Client: The target is a DUF4258 domain-containing protein: MDIEAIRKAIILNCYEISQHAEREWHNDYLMLADLENAVLTGEIIEMYPDDPRGASCLISGKTTDRSPVHIVIGFLPKGWIRFITVYVPDPNKWEPDWKTRIKR

The starting nanobody, numbered sequentially along its chain, is: QVQLQESGGGLVQAGGSLRLSCAASGSTLSGYNIGWYRQAPGKEREFVAGITIYGFTLYADSVKGRFTISRDNDTVYLQMNSLKPEDTAVYYCAAIDASARTREEYKAYWGQGTQVTVSS

Modelled complex:
């Protein structure tokens, strides 16, 4: 699944959100609009084909107020997706572009 | 139940413009993400453009730069410029409940379609 298919799933509301995932973004004071913006304007930076929850990817994007956010998106049949986890990237683990892991 | 009505289709020469509208019968479209799809004879229905309740838009590559989706509380519009014969199809709007969180909650309502014919 590529970024355009993920964005299509967002627009068409073809996604699942667990109560756990929703609590994660509330804890970070994010709204669904922030997650949608991050997917619609961001990019896939890592692929996880062996994720035990099913194949998934990491998207690096921005909130509506331009703060960095990382979203793990799971791939489901028939063009559906799942929001697996959402977090604000740690500046001690990511280069300033928020897309390149710091090697240390 | 949401009943959708498309309007604005018709016959137009290549290079021309049309504006499609999608409205709910007796209600508003607030709370719904809206998608426009099209289906040419003998082809599968394909996504054209969509707009969320937050105003975010997405376009199929084949229509980017030529089509613009917009909305108010009651109506969603598809402005189609620089039309090509390849755009000939029946155009459908779909209203998708934006409050759904699971596949079991997913709910989409479809219009009857409006014919767009672009002559060369």
């Amino acid at each position: 699944m590529d970024i355009e298919a993920i964005r299509k799933a967002i627009i068409l509301n073809c996604y699942e959100i667990s109560q756990h995932a929703e609590r994660e973004w509330h804890n970070d004071y994010l709204m669904l609009a922030d997650l949608e913006n991050a997917v619609l304007t961001g990019e896939i930076i890592e692929m996880y084909p062996d994720d035990p929850r099913g194949a998934s990817c990491l998207i690096s994007g921005k909130t509506t107020d331009r703060s960095p956010v990382h979203i793990v998106i799971g791939f489901l049949p028939k063009g559906w997706i799942r929001f697996i986890t959402v977090y604000v990237p740690d500046p001690n683990k990511w280069e300033p572009d928020w897309k390149t892991r710091i090697k240390r | 139940q949401v009943q959708l009505q498309e309007s604005g289709g018709g016959l137009v020469q290549a290079g021309g413009s049309l504006r499609l509208s999608c409205a709910a019968s007796g209600s508003t479209l607030s709370g719904y993400n809206i998608g426009w799809y099209r289906q040419a004879p003998g082809k599968e229905r394909e996504f054209v453009a969509g707009i969320t309740i937050y105003g975010f838009t997405l376009y199929a590559d084949s229509v980017k730069g030529r089509f613009t989706i917009s909305r108010d509380n009651d109506t969603v519009y598809l402005q189609m410029n620089s039309l090509k014969p390849e755009d000939t199809a029946v155009y459908y709007c779909a209203a998708i409940d934006a409050s759904a969180r699971t596949r079991e909650e997913y709910k989409a309502y479809w219009g009857q379609g409006t014919q767009v014919t672009v002559s060369s």

Consultant: All structures and binding outcomes here are computed predictions rather than measurements.

Client: What does N33Y/A98L do? The binder's Asn33, in CDR1, hydrogen-bonds to the backbone of target Ile11, while Ala98 in CDR3 grazes target Asn13.

Consultant: This variant is expected to be a much weaker binder than the start, with no reliable placement on the target. Tyrosine may be too bulky to keep that bond, but either replacement could be responsible.

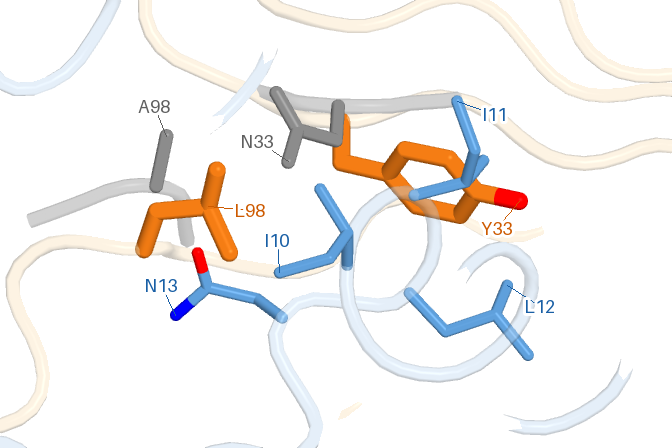
N33Y/A98L overlaid on the earlier pose, with old side chains gray, new ones orange and target Ile10, Ile11, Leu12 and Asn13 blue. In every panel, a dashed line is a polar contact in that particular model; the text counts only contacts that most of the models share.

Client: And L58P? Leu58 in CDR2 rests against target Arg7, Lys8 and Ile11.

Consultant: A much weaker binder is expected, and no clear binding mode emerges. Proline probably gives up leucine's reach across that helix and may distort the binder's backbone.

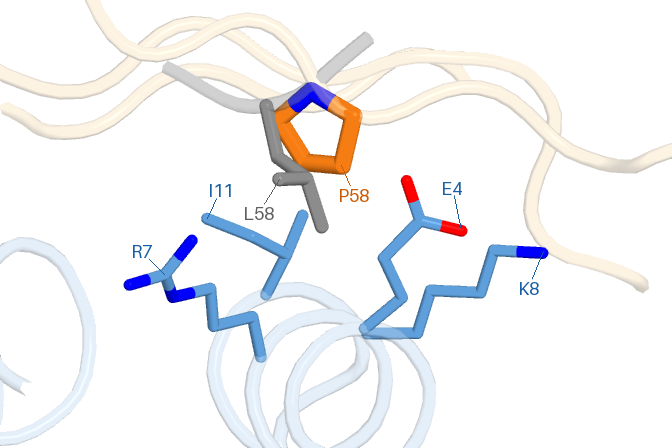
L58P beside target Glu4, Arg7, Lys8 and Ile11.

Client: What about G50K? Gly50 in CDR2 only brushes target Ile11.

Consultant: It is expected to bind much more weakly than the start. Its placement is uncertain, but there may be no room for a long, charged side chain here.

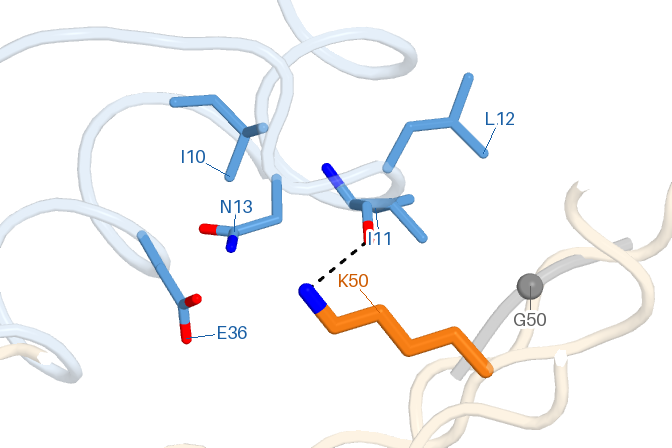
G50K with target Ile11, Leu12, Asn13 and Glu36.

Client: I96T changes a CDR3 residue lying against target Leu12. How does it fare?

Consultant: The expectation is a far weaker binder, without a dependable pose. Threonine is smaller and more polar, so it likely covers the hydrophobic leucine poorly.

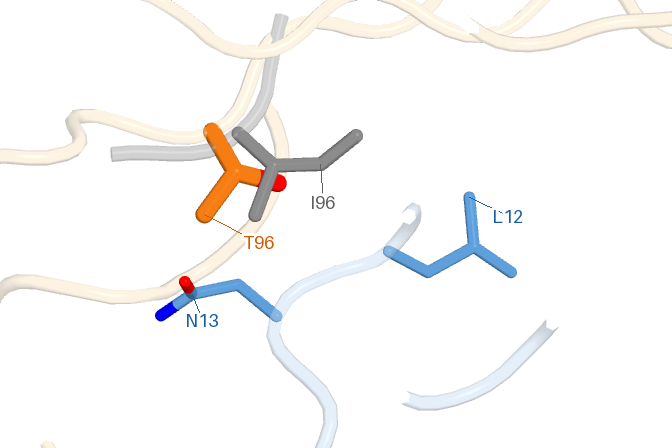
I96T overlaid on the earlier pose, near target Leu12 and Asn13.

Client: And Y106V? Tyr106 in CDR3 meets target Asn13, Cys14 and Trp80.

Consultant: This one is expected to be a weaker binder. No convincing complex is predicted; valine presumably cannot span the surface that the aromatic ring covers.

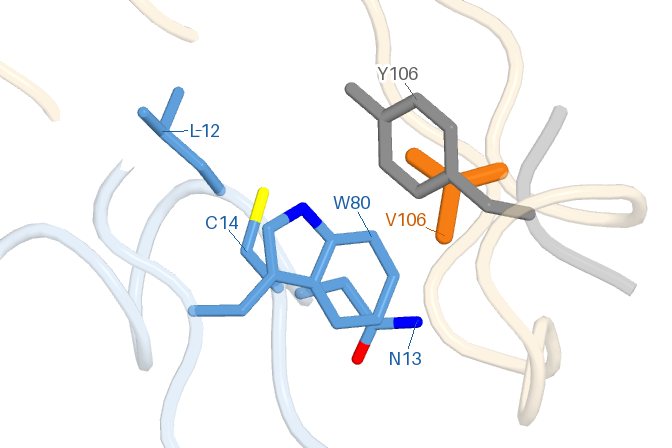
Y106V with target Leu12, Asn13, Cys14 and Trp80.

Client: What happens with R101Y? Arg101 in CDR3 leans on target Ile17, and their backbones share a hydrogen bond.

Consultant: A much weaker binder is expected, with no settled pose. Tyrosine has the same backbone groups, which suggests that side-chain shape or charge matters.

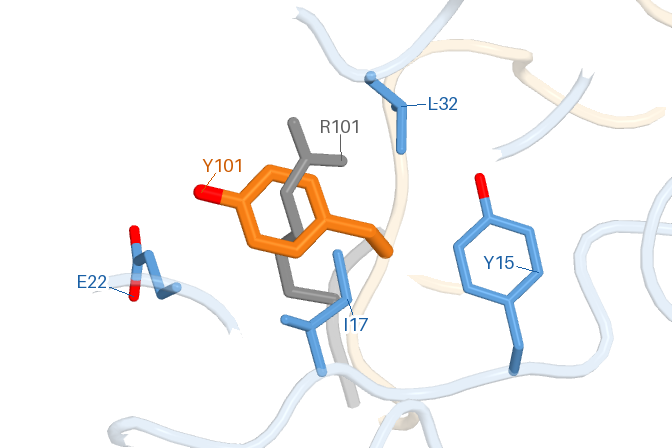
R101Y among target Tyr15, Ile17, Glu22 and Leu32.

Client: How about I96Y/A98L, where the binder's Ile96 contacts target Leu12 and its Ala98 skims target Asn13?

Consultant: The pair is expected to make a far weaker binder, and its position is unclear. The ring may crowd Leu12, though A98L could also contribute.

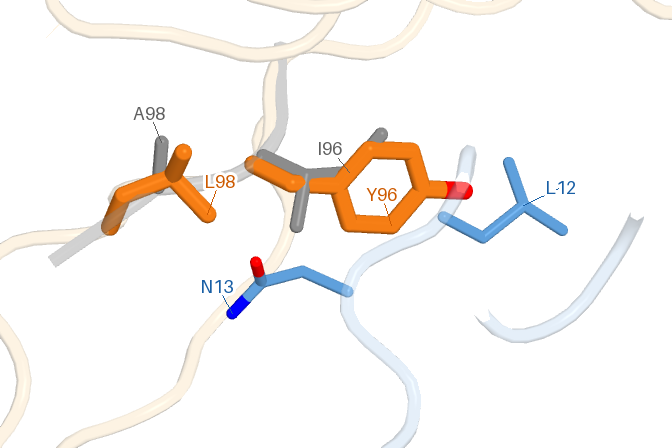
I96Y/A98L overlaid on the earlier pose, near target Leu12 and Asn13.

Client: What does N33K do to the binder, given its asparagine's bond to the target's Ile11 backbone?

Consultant: It is expected to be a much weaker binder, lacking a reliable pose. A long, flexible lysine probably cannot reproduce the short amide's bonding geometry.

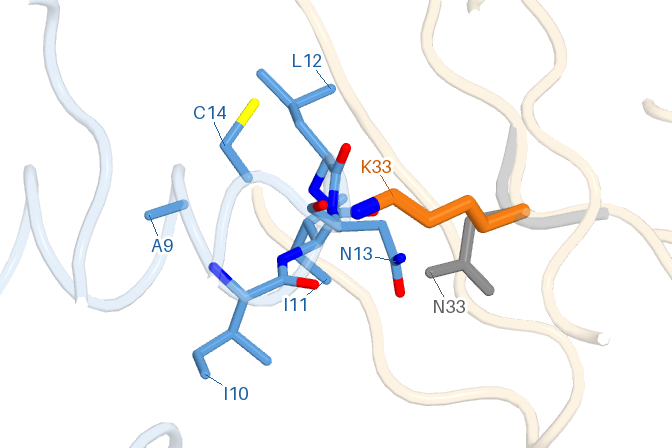
N33K overlaid on the earlier pose, along target Ala9 through Cys14.

Client: And N33T, replacing that same hydrogen-bonding asparagine?

Consultant: Again a far weaker binder is expected, with no clear placement. Being small and polar seems insufficient; threonine's hydroxyl may fall short of the target backbone.

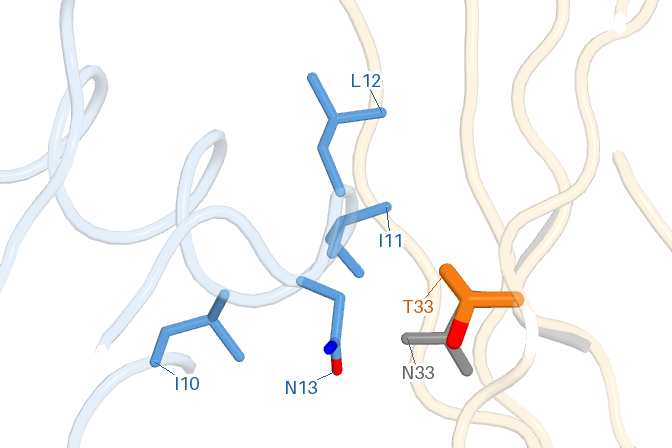
N33T overlaid on the earlier pose, along target Ile10 through Asn13.

Client: What about F56L/R101A? Phe56 in CDR2 covers target Glu36, Asn37 and Leu40, and the binder's Arg101 pairs with target Ile17.

Consultant: This variant is expected to be a much weaker binder, so the start remains the running best. No trustworthy pose emerges. Both replacements shrink contacting side chains, and their effects cannot be separated.

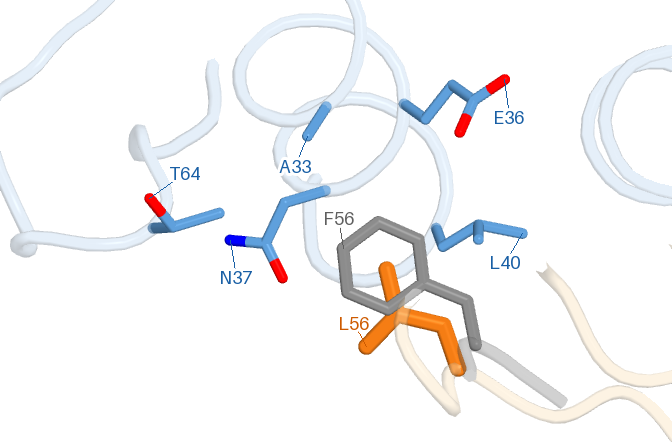
F56L with target Ala33, Glu36, Asn37 and Leu40.

Client: And G31K/A108E? Neither Gly31 in CDR1 nor Ala108 in CDR3 touches the target consistently.

Consultant: It is expected to be a much stronger binder and becomes the running best, carrying both replacements forward. Neither new residue makes a lasting target contact, and the backbone hydrogen bond from binder Asp97 to target Asn13 disappears. The contacts do not explain the gain. Altered loop shape is possible, but neither replacement can be credited alone.

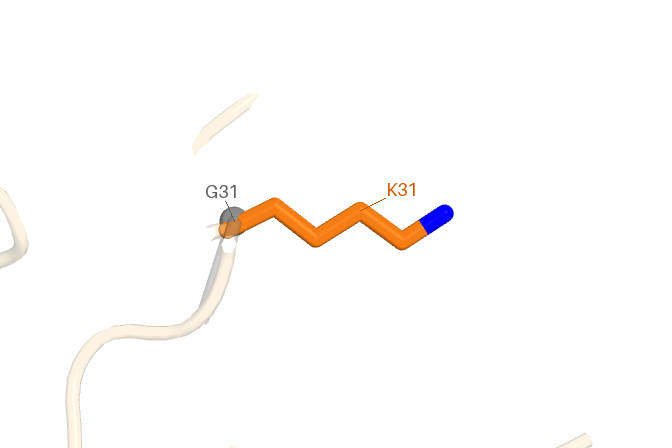
G31K, with no target residue near enough to draw.

Client: On that background, what does R101T do at the binder position pairing with target Ile17?

Consultant: A much weaker binder than the running best is expected. Yet threonine keeps both the backbone bond and the packing, while binder Asn33, Ile96 and Ala98 gain contacts with target Asn13. Contacts leave this loss unexplained; arginine's length or charge may supply something that threonine and tyrosine lack.

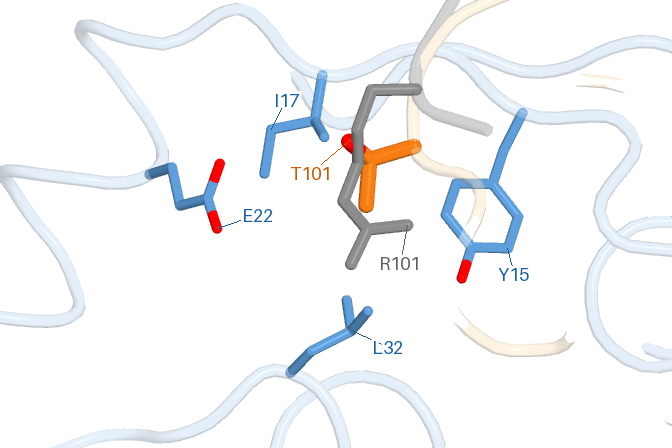
R101T among target Tyr15, Ile17, Glu22 and Leu32.

Client: How about R103Q? Arg103 in CDR3 rests on target Trp80 in the running best; in the starting design it also forms a salt bridge with target Glu16.

Consultant: This is expected to be a stronger binder, and it becomes the running best. Glutamine keeps the Trp80 contact while packing against and hydrogen-bonding to Glu16. Binder Asp97 regains its bond to target Asn13, though binder Tyr106 loses touch with that residue. The shorter, neutral amide may fit more neatly beside Glu16 and Trp80.

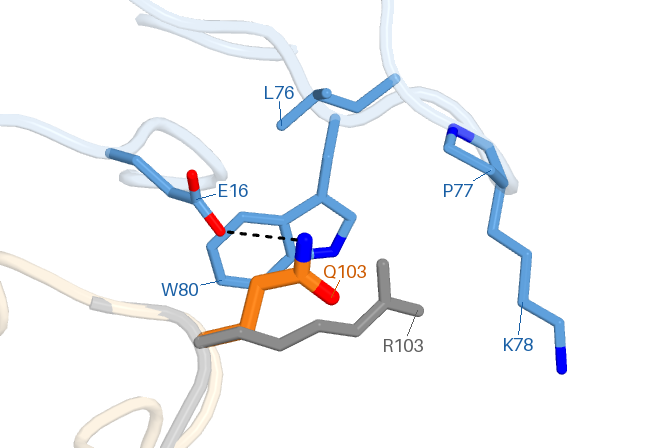
R103Q with target Glu16, Leu76 and Trp80.

Client: And Y54I/T102I? Tyr54 in CDR2 lies against target Ala33 and Glu36, while Thr102 in CDR3 grazes target Glu16 and Trp80.

Consultant: The expectation is a much weaker binder, with no dependable pose. Losing the ring against the target helix is a plausible cause, but T102I may share the blame.

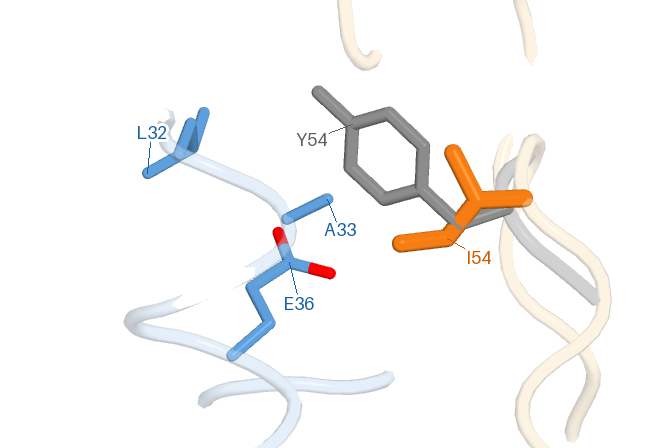
Y54I overlaid on the earlier pose, near target Leu32, Ala33 and Glu36.

Client: What about N33R? The binder's Asn33 still bonds to the target's Ile11 backbone.

Consultant: It is expected to be a weaker binder than the running best. On the target, arginine hydrogen-bonds to Asn13, Tyr15 and the Ile10 backbone, packs against Leu12, Asn13 and Tyr15, and forms a salt bridge with Glu36. Binder Tyr106 regains its Asn13 contact, but the Ile11 bond and binder Asp97's bond are lost. Asparagine's compact fit seems to matter more than added contacts.

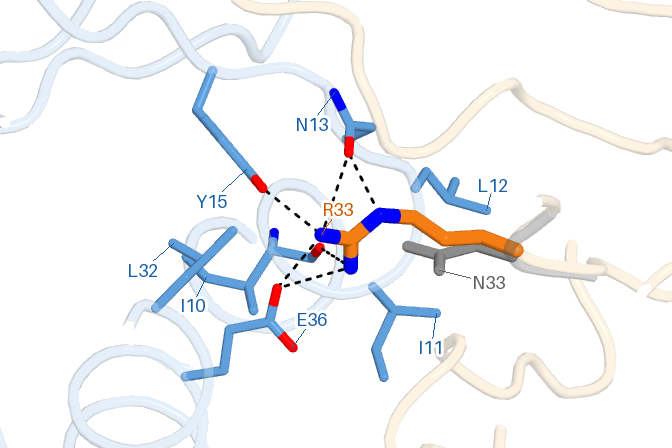
N33R among target Ile10, Ile11, Asn13, Tyr15 and Glu36.

Client: And D97Y/Y106R? In CDR3, Asp97's backbone bonds to target Asn13, and Tyr106 sits against target Cys14 and Trp80.

Consultant: A far weaker binder is expected. Tyr97 keeps the backbone bond, while Arg106 trades the ring's packing for hydrogen bonds to the backbone of target Leu12 and Asn13. The binder shifts: its Tyr54 leaves target Glu36, and its Phe56 loses target Ala33 and Glu36 while gaining Thr41. Losing the ring may hurt, as with Y106V, but D97Y could contribute.

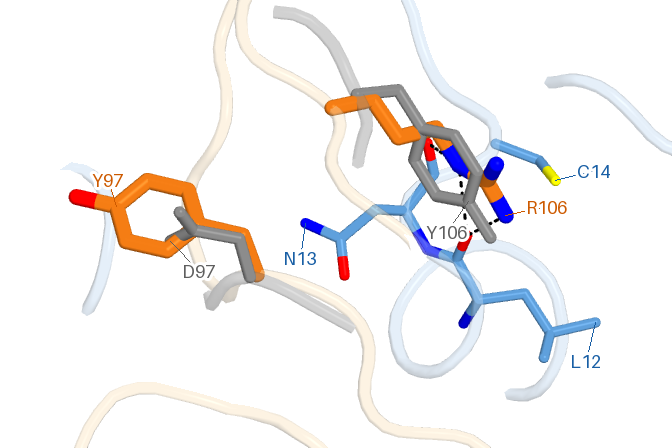
D97Y/Y106R near target Leu12, Asn13 and Cys14, with the old binder overlaid on the new pose.

Client: Which design comes out best overall?

Consultant: G31K/R103Q/A108E, which has a confidently modelled interface and is expected to be a much stronger binder than the start: QVQLQESGGGLVQAGGSLRLSCAASGSTLSKYNIGWYRQAPGKEREFVAGITIYGFTLYADSVKGRFTISRDNDTVYLQMNSLKPEDTAVYYCAAIDASARTQEEYKEYWGQGTQVTVSS

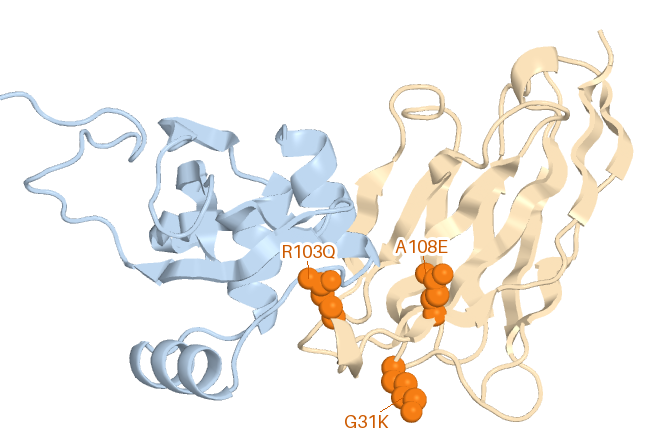
The final complex, with the target pale blue, the binder pale orange and the G31K/R103Q/A108E side chains as orange spheres.

Client: What does this target want from a binder?

Consultant: The predictions favor hydrophobic cover for the target helix bearing Ile11 and Leu12, supplied by binder Leu58 and Ile96 alongside framework Tyr37 and Phe47. Nearby, they favor binder Asn33 for its bond to the target backbone, and tiny Gly50. Binder Tyr54 and Phe56 cover the helix around target Glu36, though the case for their rings rests on paired replacements.

In CDR3, they favor Arg101 against target Ile17, a neutral Gln103 beside target Glu16 and Trp80, and aromatic Tyr106 over target Cys14 and Trp80. Binder Lys31 and Glu108 are favored together, despite making no steady target contact.

They argue against replacing the binder's Asn33 or Arg101, or putting lysine at 50, proline at 58, threonine at 96 or valine at 106. Extra contacts alone do not make a stronger predicted binder.